# Substitutions in a minibinder against a bacterial DUF1016 domain-containing protein

The starting design is an 89-residue helical minibinder that lays its first helix along a hydrophobic surface of the target, a bacterial DUF1016 domain-containing protein. All structures and changes in binding described here are computed, and none is measured.

Target sequence: MDNRQSTREELYTESQLERALLDHLQKFLLEMGKGFCFVARQKRITIENEYYYINLLFYNRRLKCLVALDLVLGSFRHEYAGAMNFYLNYLRAEEVEEGENPPVGIILCSEKNETHVEYALGGLSNSIFVSRYLLHLPSQEELQALIQSTRRQLGR

Starting design: SIKAIIIRILAGILAILIVIYLRLIKEEYGDDITVDDVLDEMEEFLDEIKDNKELKKHVMKNAIEIFKEDDDDEDNDDYIKFLKKRLKR

A model of the two together, with the target as the first chain:
């Protein structure tokens, strides 16, 4: 048991790192006060035996809408826009209440090509924002250090 | 540190939310809202990010960059000027 647990933590994956970042982000958003209402994390949507996941789903009281967030550890790819658009259509059909604004999507990534973003979003009916942070995502070394700082001691 | 990394990511999210919010109120009020009214709403949104001056500073910097990238609205220059003035405080 300990050997398996240690191996999993030492072989941390991009998903483990993503979870750590999302844990801290969710906590900070809730602590920021008014306007943010946590709805779901890693929400699974099942459509015709396929599963779709959203990193974070919030309701924002000032915007009066659901906000879907995907944090991408890397460059923007057009598939992300398509997946977000599909998910926003699901939210609009199943989760939006009378009096609310349409849901919006945010894709945050470390790099983007403006032309690729333009073509990926062209013709989509949903509001999807793709942005490169002024905040650069941490380097691989910084992300490794972040994960190690949160590891439990396993006696190794 | 981890807190610094999270603050930078959060600032990106909040800046986008500000931009979305400003677009929504301009759509709702149309010709009945002035640039000064929009600036008041943006200031009020920023004041809700209380208790973390580092976060607020990064939110404003991110919003400036979003407005610079979006050439569709002439009012963006006014928003940028407002934000730059507030960053000097």
């Amino acid at each position: 048991m300990d050997n398996r647990q240690s191996t999993r933590e030492e072989l941390y994956t991009e998903s483990q790192l993503e979870r750590a970042l999302l844990d801290h982000l969710q906590k900070f958003l809730l602590e920021m006060g008014k306007g943010f209402c946590f709805v779901a994390r890693q929400k699974r949507i099942t459509i015709e035996n396929e599963y779709y996941y959203i990193n974070l789903l919030f309701y924002n009281r000032r915007l009066k809408c659901l906000v879907a967030l995907d944090l991408v550890l890397g460059s923007f790819r057009h598939e992300y826009a398509g997946a977000m658009n599909f998910y926003l259509n699901y939210l609009r059909a199943e989760e939006v209440e009378e009096g609310e604004n349409p849901p919006v999507g945010i894709i945050l990534c470390s790099e983007k090509n403006e032309t690729h973003v333009e073509y990926a979003l062209g013709g989509l009916s949903n509001s999807i924002f793709v942005s490169r942070y002024l905040l650069h995502l941490p380097s691989q070394e910084e992300l490794q250090a972040l994960i190690q700082s949160t590891r439990r001691q396993l006696g190794r | 540190s981890i807190k610094a990394i999270i603050i930078r990511i959060l600032a990106g999210i909040l800046a986008i939310l500000i931009v979305i919010y400003l677009r929504l109120i301009k759509e709702e009020y149309g010709d009945d809202i002035t640039v000064d009214d929009v600036l008041d709403e943006m200031e009020e949104f920023l004041d809700e990010i209380k208790d973390n001056k580092e976060l607020k500073k990064h939110v404003m910097k991110n919003a400036i960059e979003i407005f610079k990238e979006d050439d569709d609205d002439e009012d963006n220059d006014d928003y940028i000027k407002f934000l730059k003035k507030r960053l000097k405080r």

On binder helix 1, Ile6 and Leu10 face a target helix that includes Leu25 and Phe28. Further along, Ile13, Ile16, Leu17 and Ile20 cover the target's strands, and Tyr21 and Leu24 reach its loop residue Leu63. Binder helix 2 forms salt bridges with target Arg62, while helix 3 touches target Met32 and Leu134. Each design is compared with the parent sequence, the best one found up to that point.

Design 1. With isoleucine 9 to leucine and alanine 11 to isoleucine, modelled binding moves sharply downward. In the parent sequence, Ile9 sits against target Leu25, Leu71 and Tyr133, while Ala11 has no steady contact. The variant cannot be placed reliably, so either the altered shape at position 9 or the added bulk at 11 could be responsible.

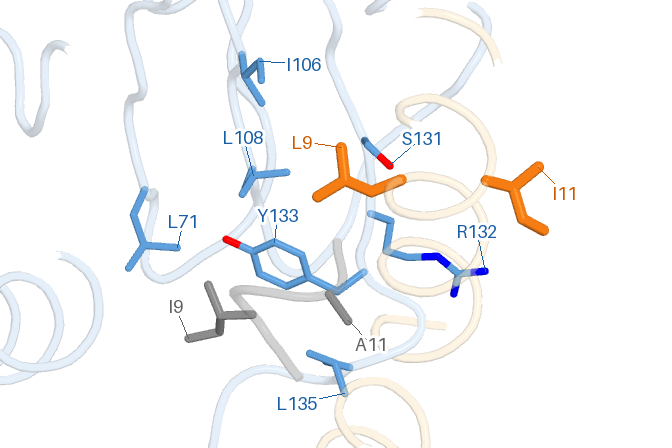
Isoleucine 9 to leucine and alanine 11 to isoleucine, overlaid on the parent pose near target Leu71, Leu108 and Tyr133, with old side chains gray, new ones orange and target residues blue. The close-ups each come from a single predicted structure, whose polar contacts are dashed; the text counts only contacts that most of the models share.

Design 2. After glutamate 41 to tyrosine and glutamate 48 to glutamine, predicted binding is weaker. Both helix 2 glutamates form salt bridges with target Arg62, and neither replacement is charged. The new pose is uncertain, but leaving that arginine without its acidic partners is a plausible cost.

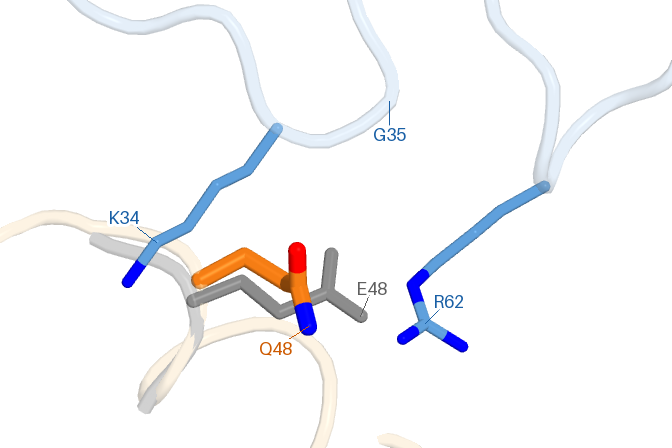
Glutamate 48 to glutamine, with target Lys34, Gly35 and Arg62.

Design 3. For arginine 23 to tyrosine with phenylalanine 45 to tyrosine, the computed verdict is much worse binding. Binder Arg23 originally rests on target Phe129, and Phe45 on target Arg62. One substitution trades a flexible, charged chain for a rigid ring, and the other adds a hydroxyl. No dependable pose emerges to show which is disruptive.

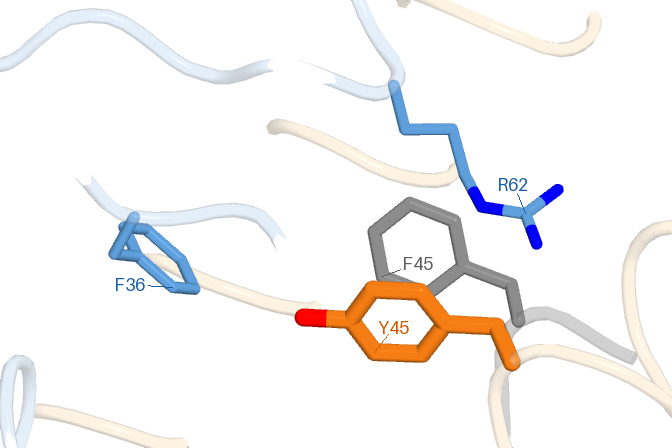
Phenylalanine 45 to tyrosine, overlaid on the parent pose beside target Phe36 and Arg62.

Design 4. Tyrosine 21 to glutamate with arginine 23 to tyrosine gives a binder predicted to be far looser than the parent sequence. Binder Tyr21 hydrogen-bonds to target Arg62 and lies against both it and Leu63. Glutamate could pair with the arginine but lacks the ring's broad surface. The variant's placement is unresolved, and Tyr23, shared with design 3, may also contribute.

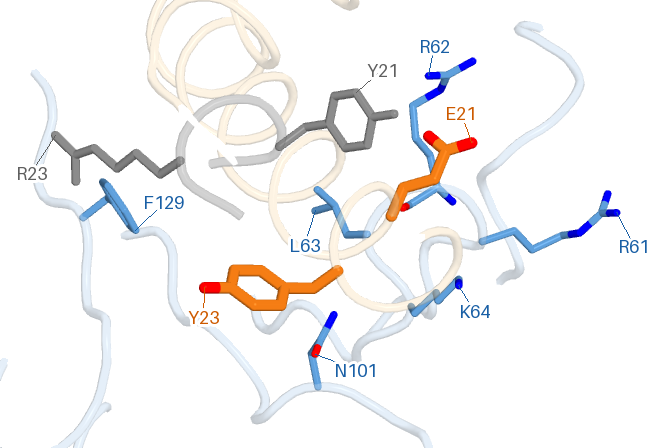
Tyrosine 21 to glutamate and arginine 23 to tyrosine, overlaid on the parent pose near target Arg62, Leu63 and Phe129.

Design 5. Phenylalanine 45 to aspartate and asparagine 62 to leucine shift modelled binding downward. The first removes the ring beside target Arg62, and the second makes the helix 3 contact with target Leu134 nonpolar. An acid near arginine and a leucine near leucine both sound compatible, yet the pair yields no well-defined complex. Losing the ring's packing may outweigh those matches.

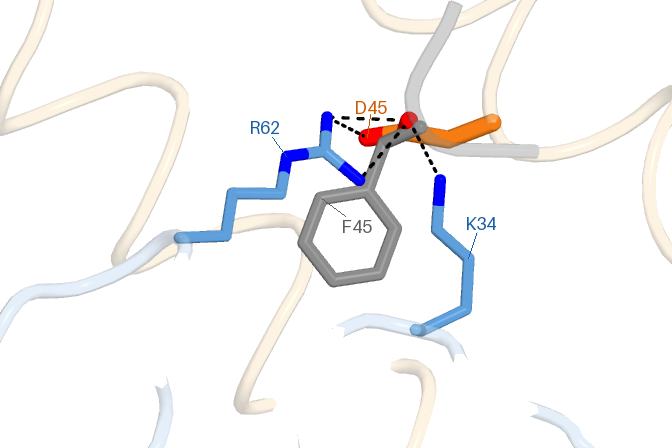
Phenylalanine 45 to aspartate, with target Lys34 and Arg62.

Design 6. With leucine 10 to proline and isoleucine 16 to alanine, binding is expected to be weaker. Binder Leu10 touches target Leu25, Phe28, Leu29 and Met32, while Ile16 covers target Ile106, Phe129 and Ser131. Proline interrupts helical hydrogen bonding, and alanine leaves less side chain to cover the strands. Either could explain why the binder no longer settles in a clear position.

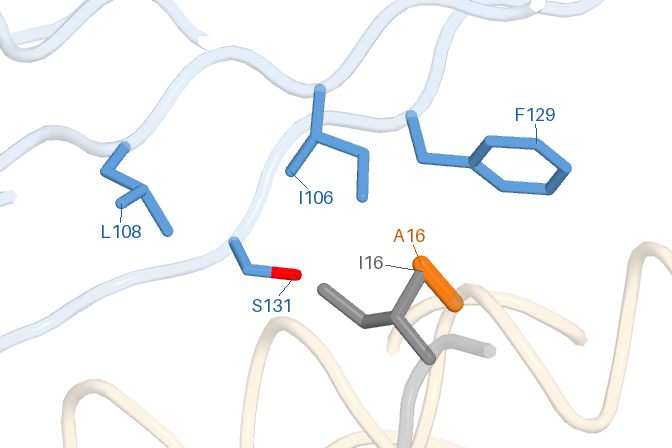
Isoleucine 16 to alanine, with target Ile106, Leu108, Phe129 and Ser131.

Design 7. For leucine 24 to valine alone, the prediction is a large loss of binding. Binder Leu24 meets target Leu63 in the parent sequence, and the variant has no trustworthy pose. Valine is shorter and less suited to a helix, so reach or local backbone shape may matter, although one contact hardly explains so large an effect.

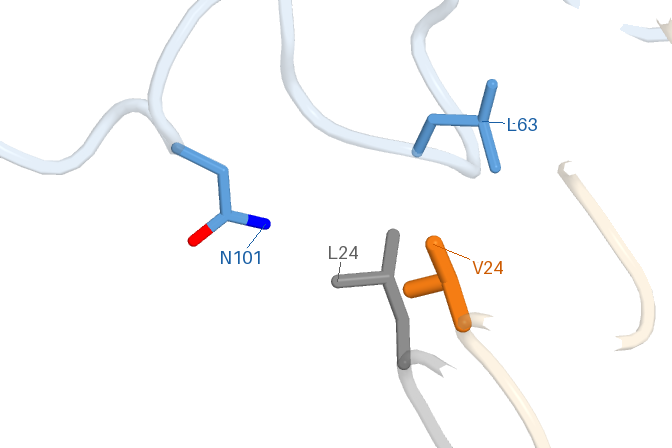
Leucine 24 to valine, with target Leu63 and Asn101.

Design 8. Leucine 24 to arginine with histidine 58 to lysine is predicted to loosen binding. Arginine brings a charge to the spot beside target Leu63, whereas binder His58 has no regular target partner to lose. The new contacts are uncertain, but the result fits a preference for leucine's particular shape at position 24.

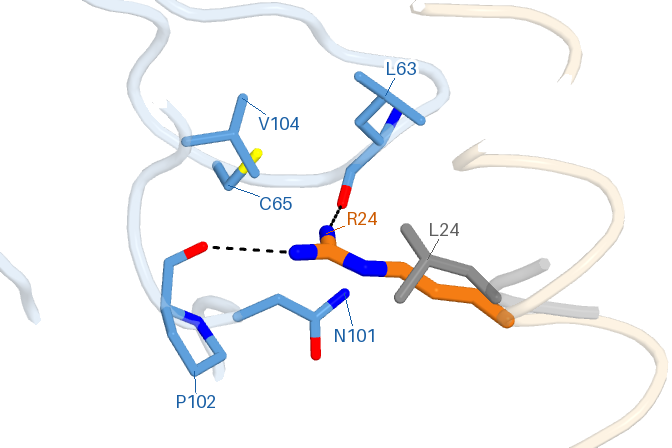
Leucine 24 to arginine, with target Leu63, Asn101 and Val104.

Design 9. After alanine 11 to valine and glutamate 41 to valine, computed binding falls steeply. Valine cannot keep Glu41's salt bridge to target Arg62, and both substitutions put a beta-branched residue into a helix, where it is generally less favorable. Without a credible pose, charge loss and helix strain cannot be told apart.

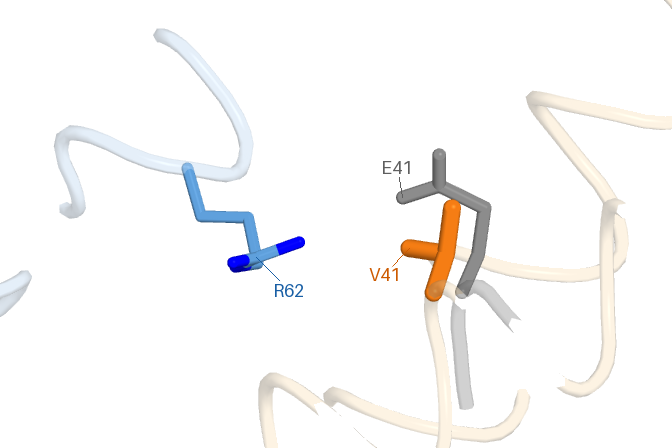
Glutamate 41 to valine, overlaid on the parent pose beside target Arg62.

Design 10. Binding after isoleucine 9 to tyrosine and leucine 24 to aspartate is predicted to be weaker. Tyrosine may crowd the site among target Leu25, Leu71 and Tyr133, while aspartate is a poor partner for target Leu63. Both explanations are tentative, since the variant's position on the target is unclear.

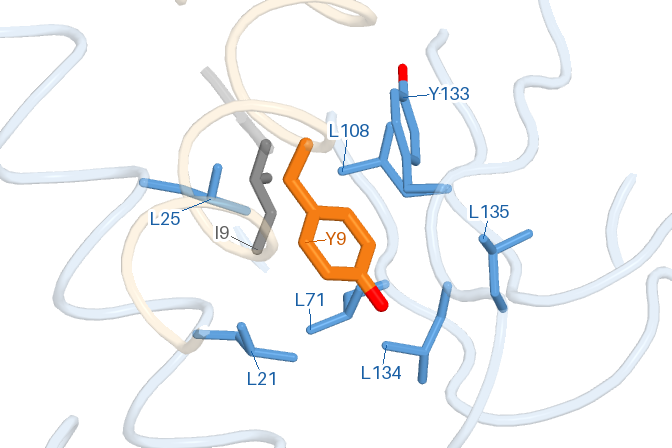
Isoleucine 9 to tyrosine, with target Leu21, Leu25, Leu71 and Tyr133.

Design 11. Alanine 11 to isoleucine with glutamate 41 to aspartate worsens modelled binding, and the pose is again in doubt. Aspartate keeps the charge but may be too short to reach target Arg62. Enlarging binder Ala11 also accompanies the losses in designs 1 and 9, though never on its own. The starting design remains the parent sequence.

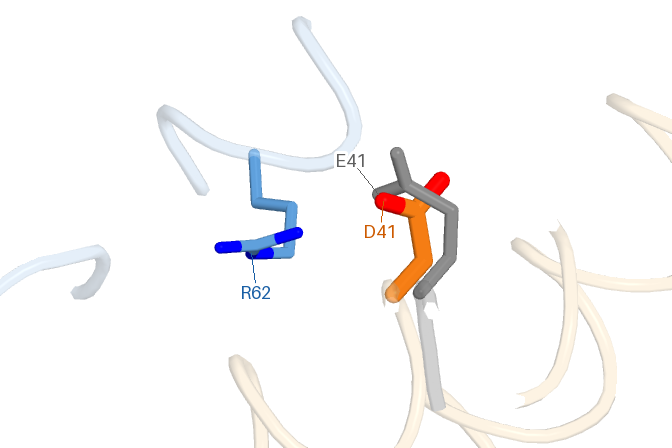
Glutamate 41 to aspartate, overlaid on the parent pose beside target Arg62.

Design 12. Isoleucine 9 to methionine with glycine 12 to alanine gives a binder expected to be far tighter. Met9 keeps target Leu71 and Tyr133, gives up Leu25, and reaches Leu21 and Leu108. Its flexible, unbranched chain may fit where leucine and tyrosine would not. Ala12 brushes target Leu108 and Ser131, where glycine had no steady contact, and probably steadies the helix. Binder Ile13 gains target Leu29, while binder Leu14 loses target Phe36 and binder Ile16 loses target Ser131. The two substitutions cannot be credited separately, and both enter the parent sequence.

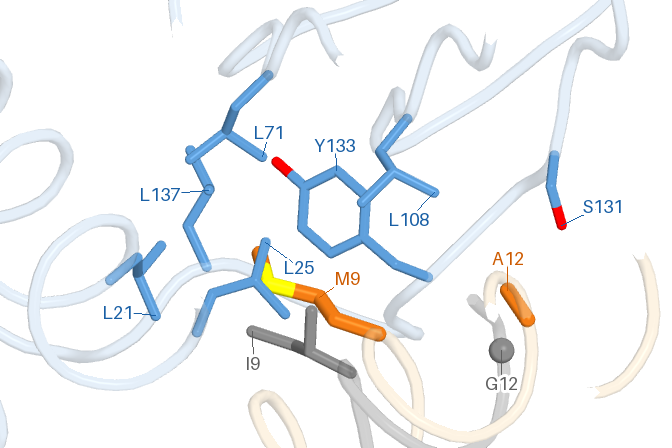
Isoleucine 9 to methionine and glycine 12 to alanine, with target Leu21, Leu71, Leu108, Ser131 and Tyr133.

Design 13. With isoleucine 2 to lysine and methionine 9 to glutamine, modelled binding drops a long way. Binder Ile2 lies against target Glu142 and Leu146, and Met9 occupies the largely nonpolar site around target Leu71. Glutamine resembles methionine in length, but its amide is costly to bury. That may be the problem, although the lysine could contribute and no reliable pose is available.

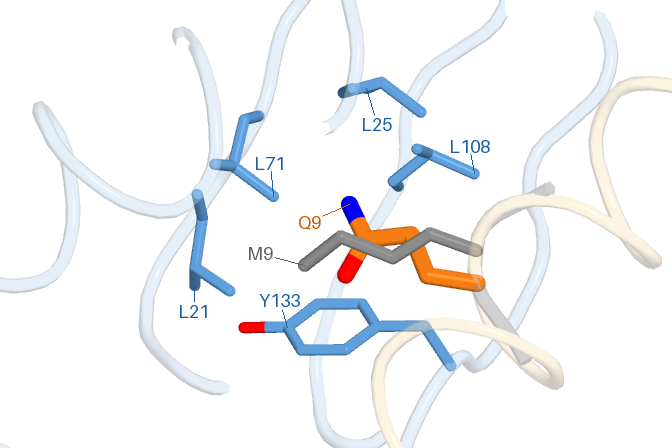
Methionine 9 to glutamine, overlaid on the parent pose among target Leu21, Leu71, Leu108 and Tyr133.

Design 14. After isoleucine 5 to tyrosine, predicted binding is weaker. Tyr5 retains the isoleucine's contacts with target Leu134 and Pro138, and also touches and hydrogen-bonds to target Glu142. These contacts do not explain the loss, though a hydrogen bond that merely replaces bonds to water often gains little. The parent sequence keeps Ile5.

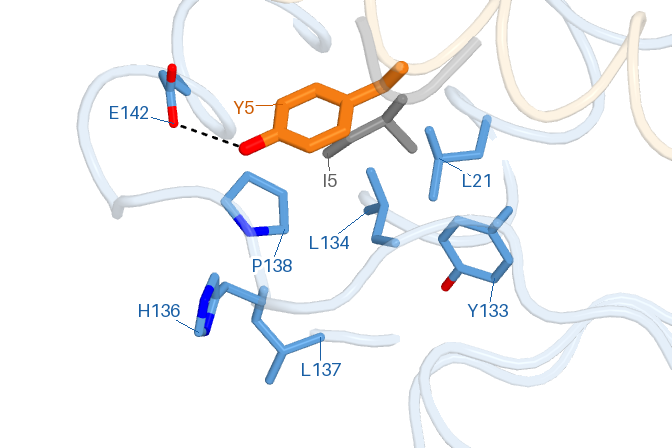
Isoleucine 5 to tyrosine, with target Leu134, Pro138 and Glu142.

Design 15. For leucine 10 to alanine, the computed verdict is improved binding. Leu10 touches target Leu25, Phe28 and Leu29, whereas Ala10 touches only Phe28. Around it, binder Met9, Leu14 and Leu55 pick up target Leu25, Phe36 and Phe28, respectively, while binder Ile5 loses target Pro138. The smaller side chain may let the helix seat better, without the backbone disruption expected of proline in design 6. Ala10 is carried forward.

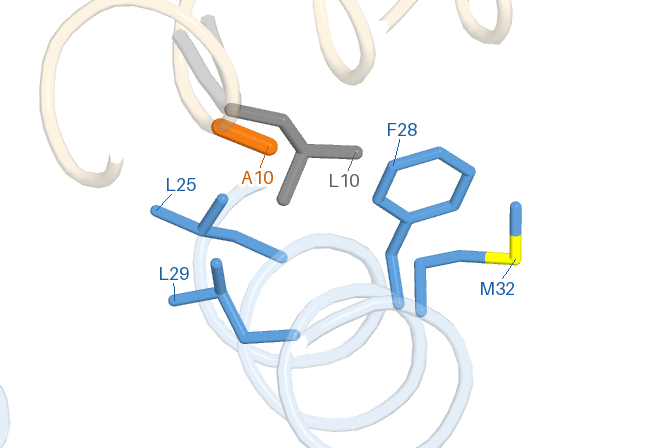
Leucine 10 to alanine, with target Leu25, Phe28, Leu29 and Met32.

Design 16. Isoleucine 20 to valine with glutamate 48 to aspartate is predicted to bind more tightly than the parent sequence. Val20 keeps the same target neighbors, Leu63, Val104 and Phe129. Asp48 retains the contact with target Lys34 and the salt bridge to target Arg62, and now also lies snugly against that arginine. Shorter side chains may allow a closer fit, but neither substitution is tested alone. Both join the parent sequence.

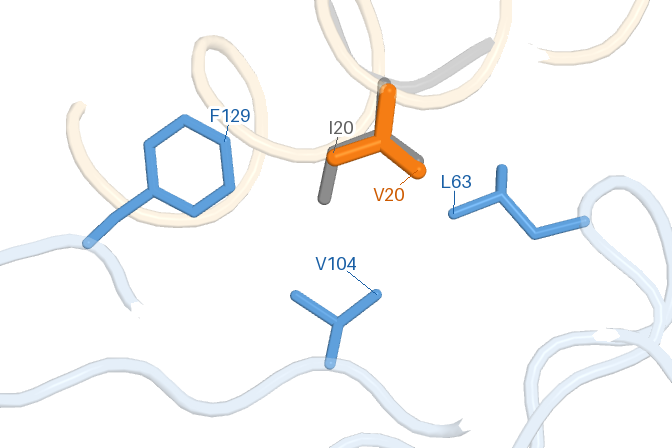
Isoleucine 20 to valine, with target Leu63, Val104 and Phe129.

Design 17. With isoleucine 16 to leucine and leucine 17 to asparagine, modelled binding moves far downward. Binder Ile16 covers target Ile106 and Phe129, and Leu17 nestles among target Phe36, Leu63 and Val67. A polar amide in that oily patch is a likely cost, though the reshaping at position 16 may matter too. The variant cannot be positioned with any certainty, and neither substitution is kept.

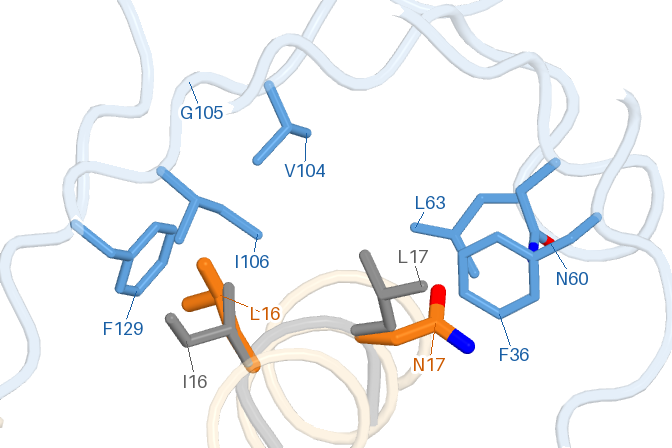
Isoleucine 16 to leucine and leucine 17 to asparagine, overlaid on the parent pose near target Phe36, Leu63, Ile106 and Phe129.

The best overall is design 16, which carries Met9, Ala10, Ala12, Val20 and Asp48. It has a confidently modelled interface and is predicted to bind far better than the starting design.

Final sequence: SIKAIIIRMAAAILAILIVVYLRLIKEEYGDDITVDDVLDEMEEFLDDIKDNKELKKHVMKNAIEIFKEDDDDEDNDDYIKFLKKRLKR

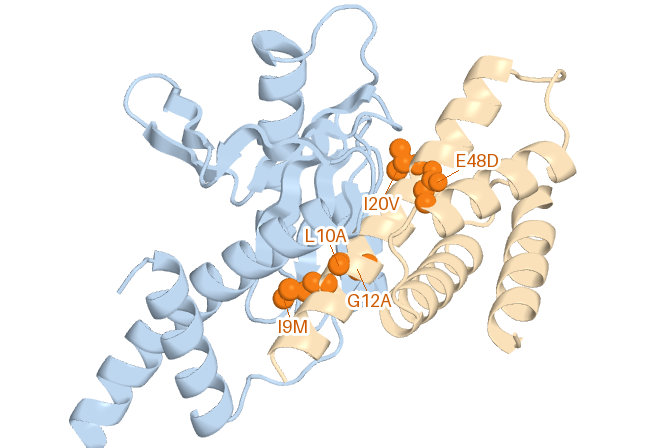
The final complex, with the target pale blue, the binder pale orange and side chains that differ from the start as orange spheres.

Against this target, the predictions favor a nonpolar helix face with carefully sized side chains. Binder Ile6, Met9 and Ile13 cover the area around target Leu21, Leu25 and Leu108, with flexible methionine at position 9 and small alanines at 10 and 12. Binder Ile16, Leu17 and Val20 cover the strands, while Tyr21 and Leu24 meet target Leu63. Beside target Arg62, the favored arrangement is a phenyl ring at binder position 45 and an acid at 48. Binder Glu41 is also worth keeping, though its salt bridge is not seen in the final model.

The predictions argue most directly against valine at binder position 24, tyrosine at 5 and the bulk of leucine at 10. Paired substitutions suggest, less firmly, avoiding polar side chains at 9, 17 and 24, proline within helix 1, larger residues at 11 and tyrosine at 23.